Nanobody design against an actinomycete S1 RNA binding domain-containing protein

This site on an S1 RNA binding domain-containing protein from Actinomycetes posed a problem of mixed chemistry. Its strands carried acidic and basic side chains among hydrophobic ones, so a binder had to cover nonpolar surface while leaving nearby charges with either water or a partner.

Target sequence: MDEYAWPAGPEVPEPEAVRRSWAETVVALPVGSHVGGEVIGRQRFGVFIRVEGISNAVALAEITAMPRGMELPPLGAHVEGTVIDHAHHNHQVKIRLPV

Starting nanobody: EVQLVESGGGVVQPGGSLRLSCAASGFTLSDYDMYWYRQAAGIERELIAAIYSGGSTSYVDSVKGRFTISRDNSENTMYLQMNSLRAEDTGLYYCARLDFSPWRWDSSGFAIWGQGTLVTVSS

A model of the two together, with the target as the first chain:
Amino acid sequence: MDEYAWPAGPEVPEPEAVRRSWAETVVALPVGSHVGGEVIGRQRFGVFIRVEGISNAVALAEITAMPRGMELPPLGAHVEGTVIDHAHHNHQVKIRLPV
Amino acid sequence: EVQLVESGGGVVQPGGSLRLSCAASGFTLSDYDMYWYRQAAGIERELIAAIYSGGSTSYVDSVKGRFTISRDNSENTMYLQMNSLRAEDTGLYYCARLDFSPWRWDSSGFAIWGQGTLVTVSS
Repeated sequence: MDEYAWPAGPEVPEPEAVRRSWAETVVALPVGSHVGGEVIGRQRFGVFIRVEGISNAVALAEITAMPRGMELPPLGAHVEGTVIDHAHHNHQVKIRLPV
Repeated sequence: EVQLVESGGGVVQPGGSLRLSCAASGFTLSDYDMYWYRQAAGIERELIAAIYSGGSTSYVDSVKGRFTISRDNSENTMYLQMNSLRAEDTGLYYCARLDFSPWRWDSSGFAIWGQGTLVTVSS
């Protein structure tokens, strides 16, 4: 049984760094593009992902963007998905995980 | 004053349809990610659909193909079109503006919920 946890520790990008890099992140990760990364946070609503290869980017895969019955990936797991939207108000890349 | 008001709930037979509305005031709805939740008696609220600020939509599998989330930015209103309703869809339906930020885990001041609109599916 995997525990719920908020992103924490030195590997989690700082909020200000994520904000400062946001324009670059949007250019690098357009809607429809492939993204991979590590689960750094796990909550009832979804998993937070540190994006591989993109400095200071954080993605969220919400449960609505996962197949029903899929268990939330555990902390530390590698996941792959597709960018579906950019949340400009909080500098977050929204992704969908495949079946 | 920031406010969400749901409407459109009612009693329908299985197989029927309803359209729920979520009127936003005090903020521009399309600047944020917006959500529909539902709550059956004795159960925690369940996230069922999202429309993101950029216009993309997502659904849990139990409602895919039956429910459609949309918005009308000129009326600052979000909608949930519910078709092929089943008894299991009975519940209180809420719209919400939520911020699932990784650094604002207890920022309940950002979260805005409506009061809910009741949907009853029964024969």

All structures and outcomes here came from computation and remain predictions that no measurement has checked. Residues are numbered sequentially along each chain, without an antibody numbering scheme. Each step made one swap in the binder and was compared with the reference, meaning the best design up to that point.

1. W103D replaced a CDR3 tryptophan that hydrogen-bonded to the backbone of the target's Pro13 and lay against its helical residues Pro15 and Val18. The predicted call was worse, and the starting design remained the reference. Asp103 only grazed the target's Pro15 and Arg19, and the binder's Thr57 and Tyr59 lost backbone hydrogen bonds across the interface. A short, charged side chain was probably a poor substitute for a broad ring on this nonpolar patch.

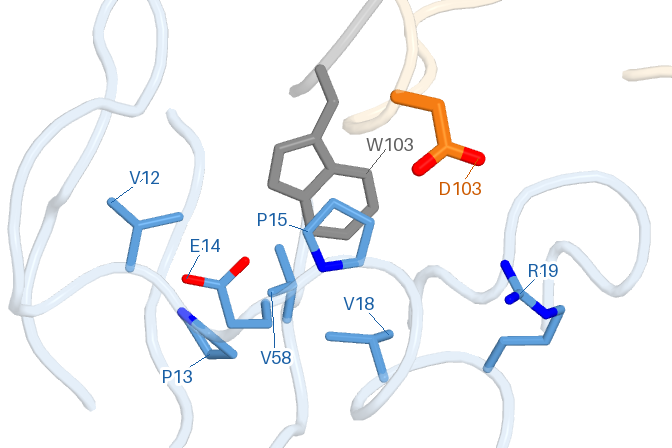
W103D, with the old side chain gray, the new one orange and target residues blue, including Pro13, Pro15, Val18 and Arg19. Throughout, dashed lines are the polar contacts of just the one model drawn; a bond that most other predictions lack is treated as absent in the text.

2. W103L exchanged the same tryptophan, with its contacts to the target's Pro13, Pro15 and Val18, for leucine. Carrying W103L, the binder was predicted to bind far worse than the reference, and the swap was dropped. The variant could not be placed reliably on the target, so there were no new contacts to interpret. Hydrophobic character alone was apparently not enough here.

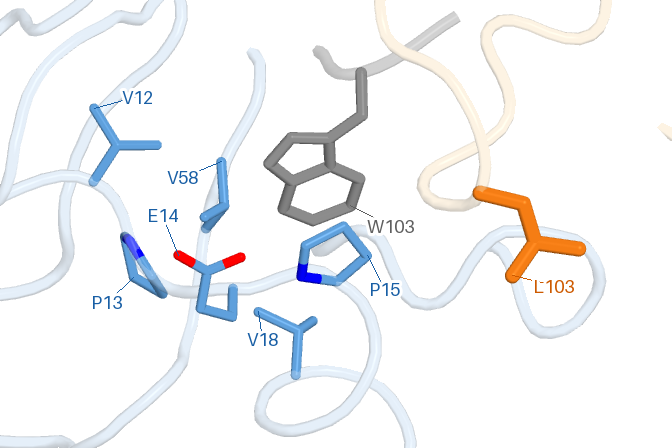
W103L, with the variant laid onto the earlier design's pose beside target Pro13, Pro15 and Val18.

3. G54H added a side chain to a CDR2 glycine whose backbone hydrogen-bonded to the target's Asp85. The G54H variant was modelled as a far worse binder than the reference and was set aside. It too had no dependable placement. Glycine may have been needed because it fits tight spaces and allows backbone angles that other residues resist.

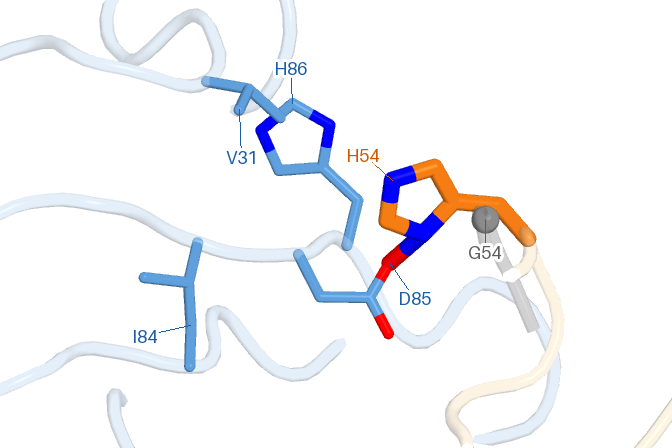
G54H near target Val31, Ile84, Asp85 and His86.

4. S56Y replaced a CDR2 serine that hydrogen-bonded to the target's Asp85 and to the backbone of its Ile84. The computed call was better, and this variant became the reference. Tyr56 gave up those bonds and rested against Ile84. The binder's Ser53 switched its hydrogen bond from the target's His86 backbone to Asp85, and binder Ser58 switched from target Arg96 to Thr64. Binder Thr57 lost its bond to Arg96, while binder Asp33 came near the like charge of Asp85. Covering the nonpolar isoleucine plausibly outweighed these costs, especially as Asp85 found another partner.

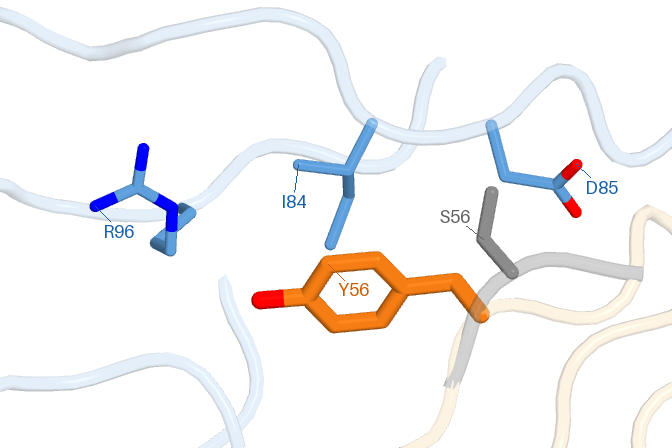
S56Y beside target Ile84, Asp85 and Arg96.

5. P102V altered a CDR3 proline that, in the reference, sat against the target's Pro7, Phe48 and Val58. With P102V, the binder was expected to bind much like the reference, so proline stayed. Val102 kept those contacts, touched the target's Gln92 and hydrogen-bonded to it through the backbone. Valine is similarly compact and nonpolar, which may explain why it was tolerated, but the added bond brought no evident gain.

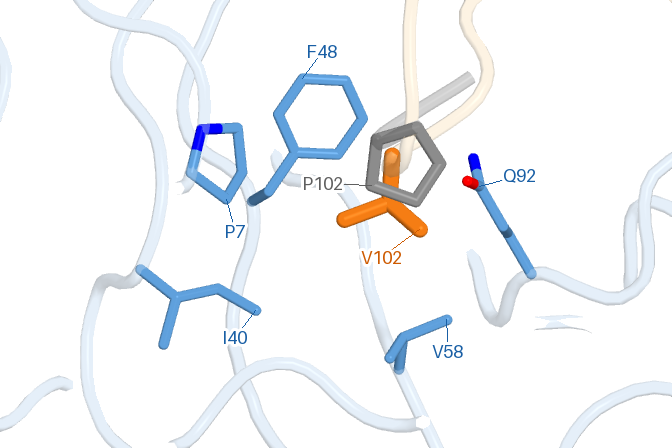
P102V among target Pro7, Phe48, Val58 and Gln92.

6. F100N replaced a CDR3 phenylalanine that lay against the target's Phe45, Leu60 and Glu62 and bonded through its backbone to Gln92. Against this target, the F100N variant was predicted to be a better binder, and it became the reference with Tyr56 retained. Asn100 no longer touched Leu60, but it kept the Phe45 contact and the Gln92 bond and gained a hydrogen bond to Glu62. An amide that can donate to a carboxylate probably suited Glu62 better than a nonpolar ring did.

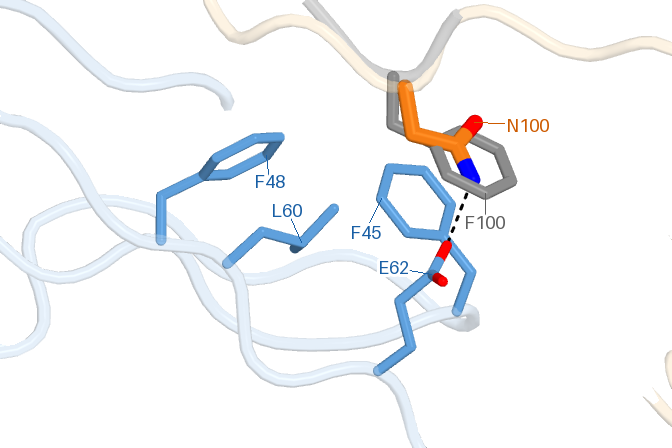
F100N with target Phe45, Phe48, Leu60 and Glu62.

7. W103Y put tyrosine in place of the tryptophan that bonded to the target's Pro13 backbone and covered Pro15 and Val18. The predicted call was no real difference, and tryptophan was kept. Tyr103 preserved the hydrogen bond and the Pro15 contact, though not the one with Val18. Taken with aspartate and leucine, this suggested that the position needed an aromatic ring bearing a hydrogen-bond donor.

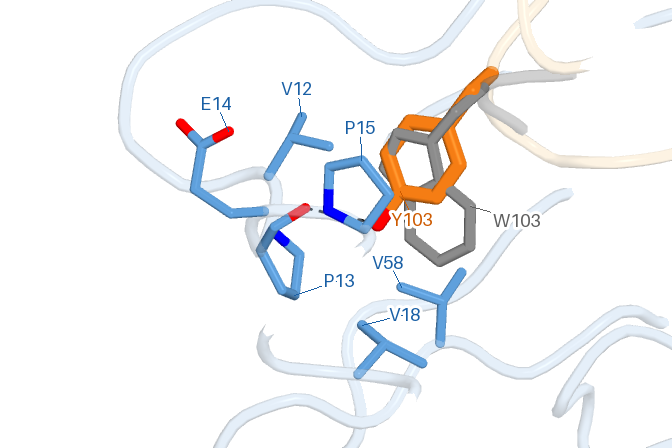
W103Y beside target Pro13, Pro15 and Val18.

8. N100Y changed the asparagine that touched the target's Phe45 and hydrogen-bonded to Glu62 and Gln92. Carrying N100Y, the binder was computed to bind far worse than the reference, so asparagine stayed. Tyr100 retained the Phe45 contact and the backbone bond to Gln92 but made no bond to Glu62. Its hydroxyl was presumably too far out to stand in for the amide. Both aromatic residues tried here thus fared worse than asparagine.

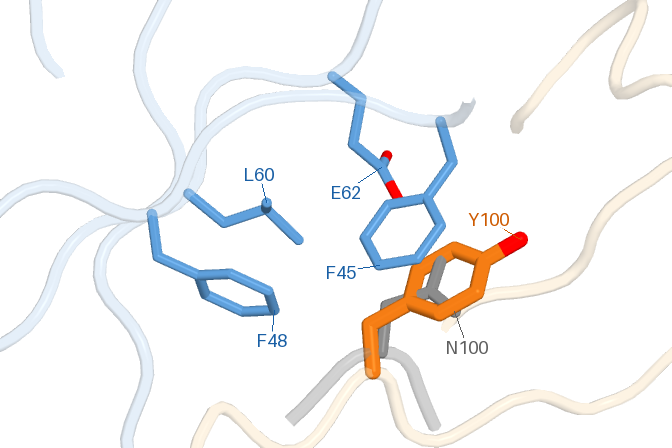
N100Y near target Phe45, Phe48, Leu60 and Glu62.

9. Y56S returned the tyrosine on the target's Ile84 to serine, this time with binder Asn100 present. The Y56S variant was a far worse predicted binder than the reference, and Tyr56 was retained. Ser56 recovered its hydrogen bonds to the target's Ile84 and Asp85, and binder Ser53 and Thr57 regained their original bonds. The like charges of binder Asp33 and target Asp85 also separated, although binder Tyr52 stopped resting on target Glu62. As in step 4, the ring on Ile84 seemed worth more than the polar network, perhaps because water competes well for such hydrogen bonds.

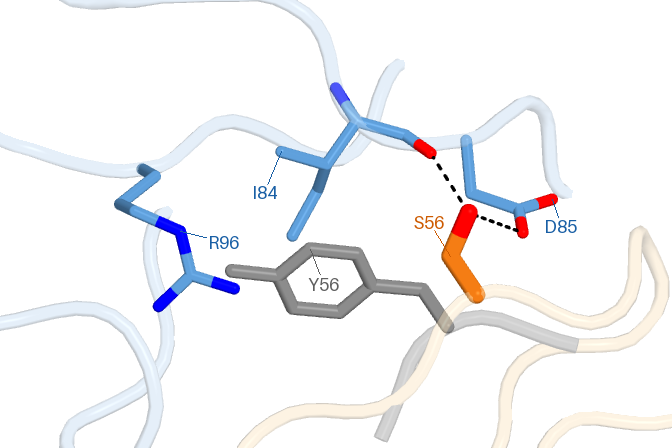
Y56S with target Ile84, Asp85 and Arg96.

10. Y52H replaced a CDR2 tyrosine that hydrogen-bonded to the target's Glu62 and lay against Glu62, Ile84, Asp85 and Lys94. The modelled call was far worse, and the swap was discarded. His52 still bonded to Glu62 and touched Asp85 and Lys94, but it lost the close fit against Glu62 and Ile84. The binder's Asn100 also lost its bond to Glu62. The smaller ring probably could not span this surface or support the arrangement around the glutamate.

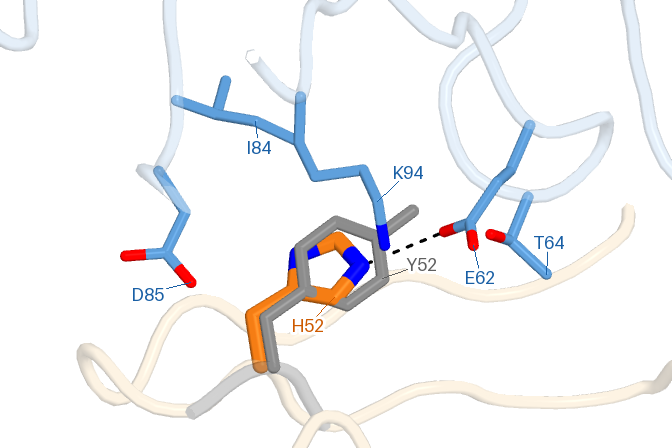
Y52H among target Glu62, Ile84, Asp85 and Lys94.

11. W103D was made again, now alongside Tyr56 and Asn100, removing the tryptophan that met the target's Pro13, Pro15 and Val18. With this swap, the binder was predicted to bind far worse than the reference, which stood. Asp103 merely brushed Pro15 and had no bond to the Pro13 backbone. The gains elsewhere had apparently not made the ring dispensable.

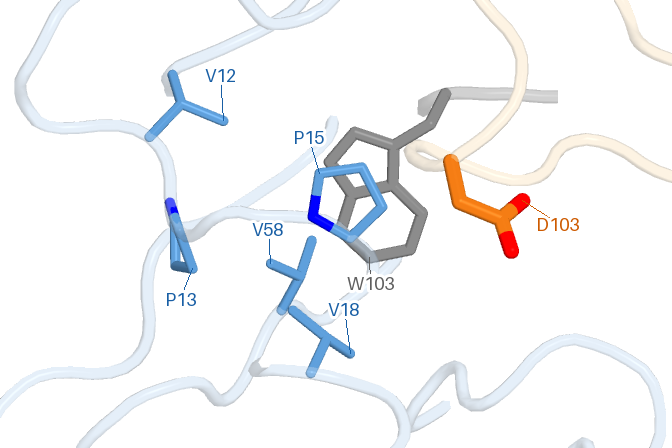
W103D near target Val12, Pro13, Pro15 and Val18.

12. S101G removed the side chain of a CDR3 serine that made only glancing contact with the target's Trp6, Phe48, Asn90 and Gln92. The S101G variant was expected to be about as good a binder as the reference and was not adopted. Gly101 skimmed the same residues. Elsewhere, binder Trp105 settled on target Pro15, and binder Lys64 approached the like charge of target Arg68. The serine hydroxyl probably contributed little.

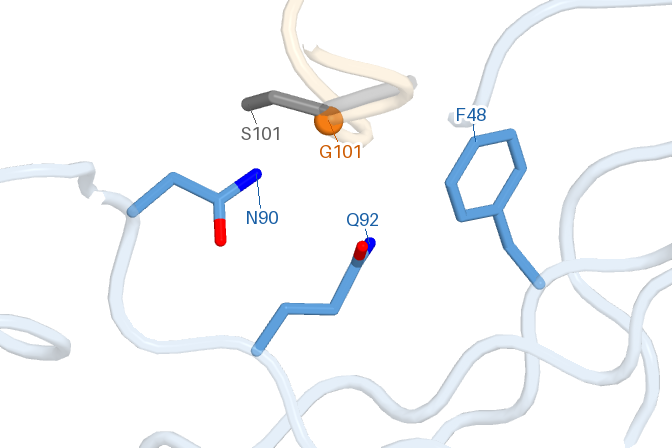
S101G beside target Phe48, Asn90 and Gln92.

13. P102E put glutamate in place of the proline lying on the target's Pro7, Phe48 and Val58. The computed call was worse, and proline remained. Glu102 found no consistent contact with the target, and the neighbouring binder Trp103 lost its hydrogen bond to the Pro13 backbone. The carboxylate likely favored water over this nonpolar patch, disturbing the loop beside it.

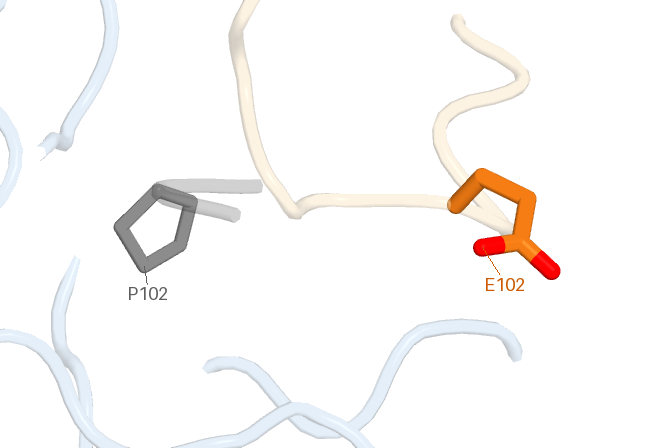
P102E, with the old binder laid onto the new pose and no target residue close enough to be drawn.

14. P102L placed leucine at the same position, where proline met the target's Pro7, Phe48 and Val58. Carrying P102L, the binder was modelled to bind worse than the reference, and the swap was not kept. Leu102 held those contacts and added contact and a backbone hydrogen bond with the target's Gln92. Valine had done the same without penalty, so the contacts did not explain the result. Leucine's greater length may have been harder to accommodate.

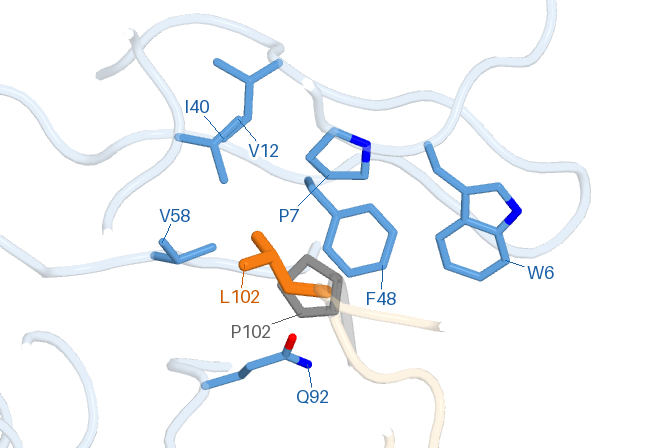
P102L among target Pro7, Phe48, Val58 and Gln92.

15. Y32L replaced a CDR1 tyrosine that leaned on the target's His89. Toward the target, the Y32L variant was predicted to be about as good a binder as the reference, so tyrosine stayed. Leu32 also leaned on His89, and binder Val60 gained contact with target Thr64. The His89 contact seemed to require neither an aromatic ring nor a hydroxyl.

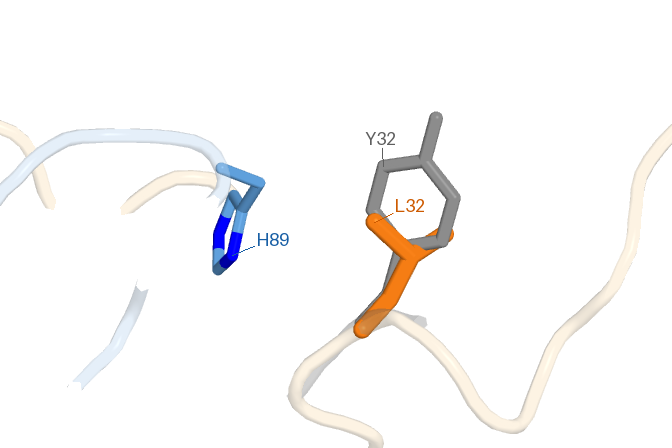
Y32L beside target His89.

16. S58M changed a CDR2 serine that touched and hydrogen-bonded to the target's Thr64. The predicted call was far worse, and serine was kept. Met58 lay against the target's Thr64 and Ala65 without the hydrogen bond. In the binder's framework, Leu47 lost contact with target Ile63, while Asp61 gained a salt bridge to target Arg68. The longer side chain may have shifted the binder along this loop, at a cost that the salt bridge did not repay.

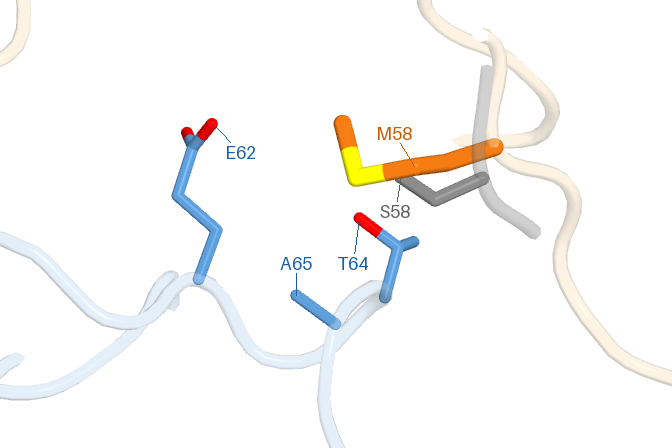
S58M near target Glu62, Thr64 and Ala65.

The best design overall came from step 6 and carried S56Y and F100N. It was predicted to bind far better than the starting nanobody, and its interface was modelled with confidence.

Final sequence: EVQLVESGGGVVQPGGSLRLSCAASGFTLSDYDMYWYRQAAGIERELIAAIYSGGYTSYVDSVKGRFTISRDNSENTMYLQMNSLRAEDTGLYYCARLDNSPWRWDSSGFAIWGQGTLVTVSS

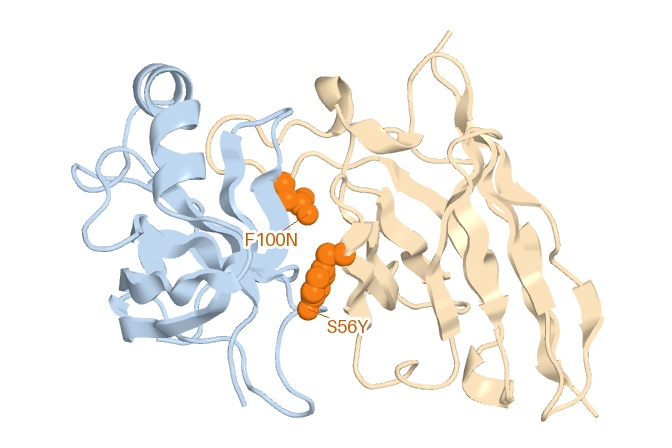
The whole final complex, with the target pale blue, the binder pale orange and the side chains that differ from the start as orange spheres.

The predictions favored an interface carried by binder positions 52, 56, 100 and 103. In CDR2, they preferred tyrosine at 52, spanning the target's Glu62 and Ile84, and tyrosine at 56, covering Ile84 even at the expense of hydrogen bonds. In CDR3, they preferred a short donor, asparagine, at 100 to pair with Glu62. Position 103 did best with tryptophan or tyrosine, either of which covered the target's Pro15 and bonded to its Pro13 backbone.

Around that core, the predictions favored small binder residues: glycine at 54, a hydrogen-bonding serine at 58, and a compact nonpolar proline or valine at 102. Positions 32 and 101 each tolerated the one swap tried. The choices predicted to weaken binding were histidine at 52 or 54, serine at 56, methionine at 58, an aromatic ring at 100, and an acidic residue or leucine at 102 or 103.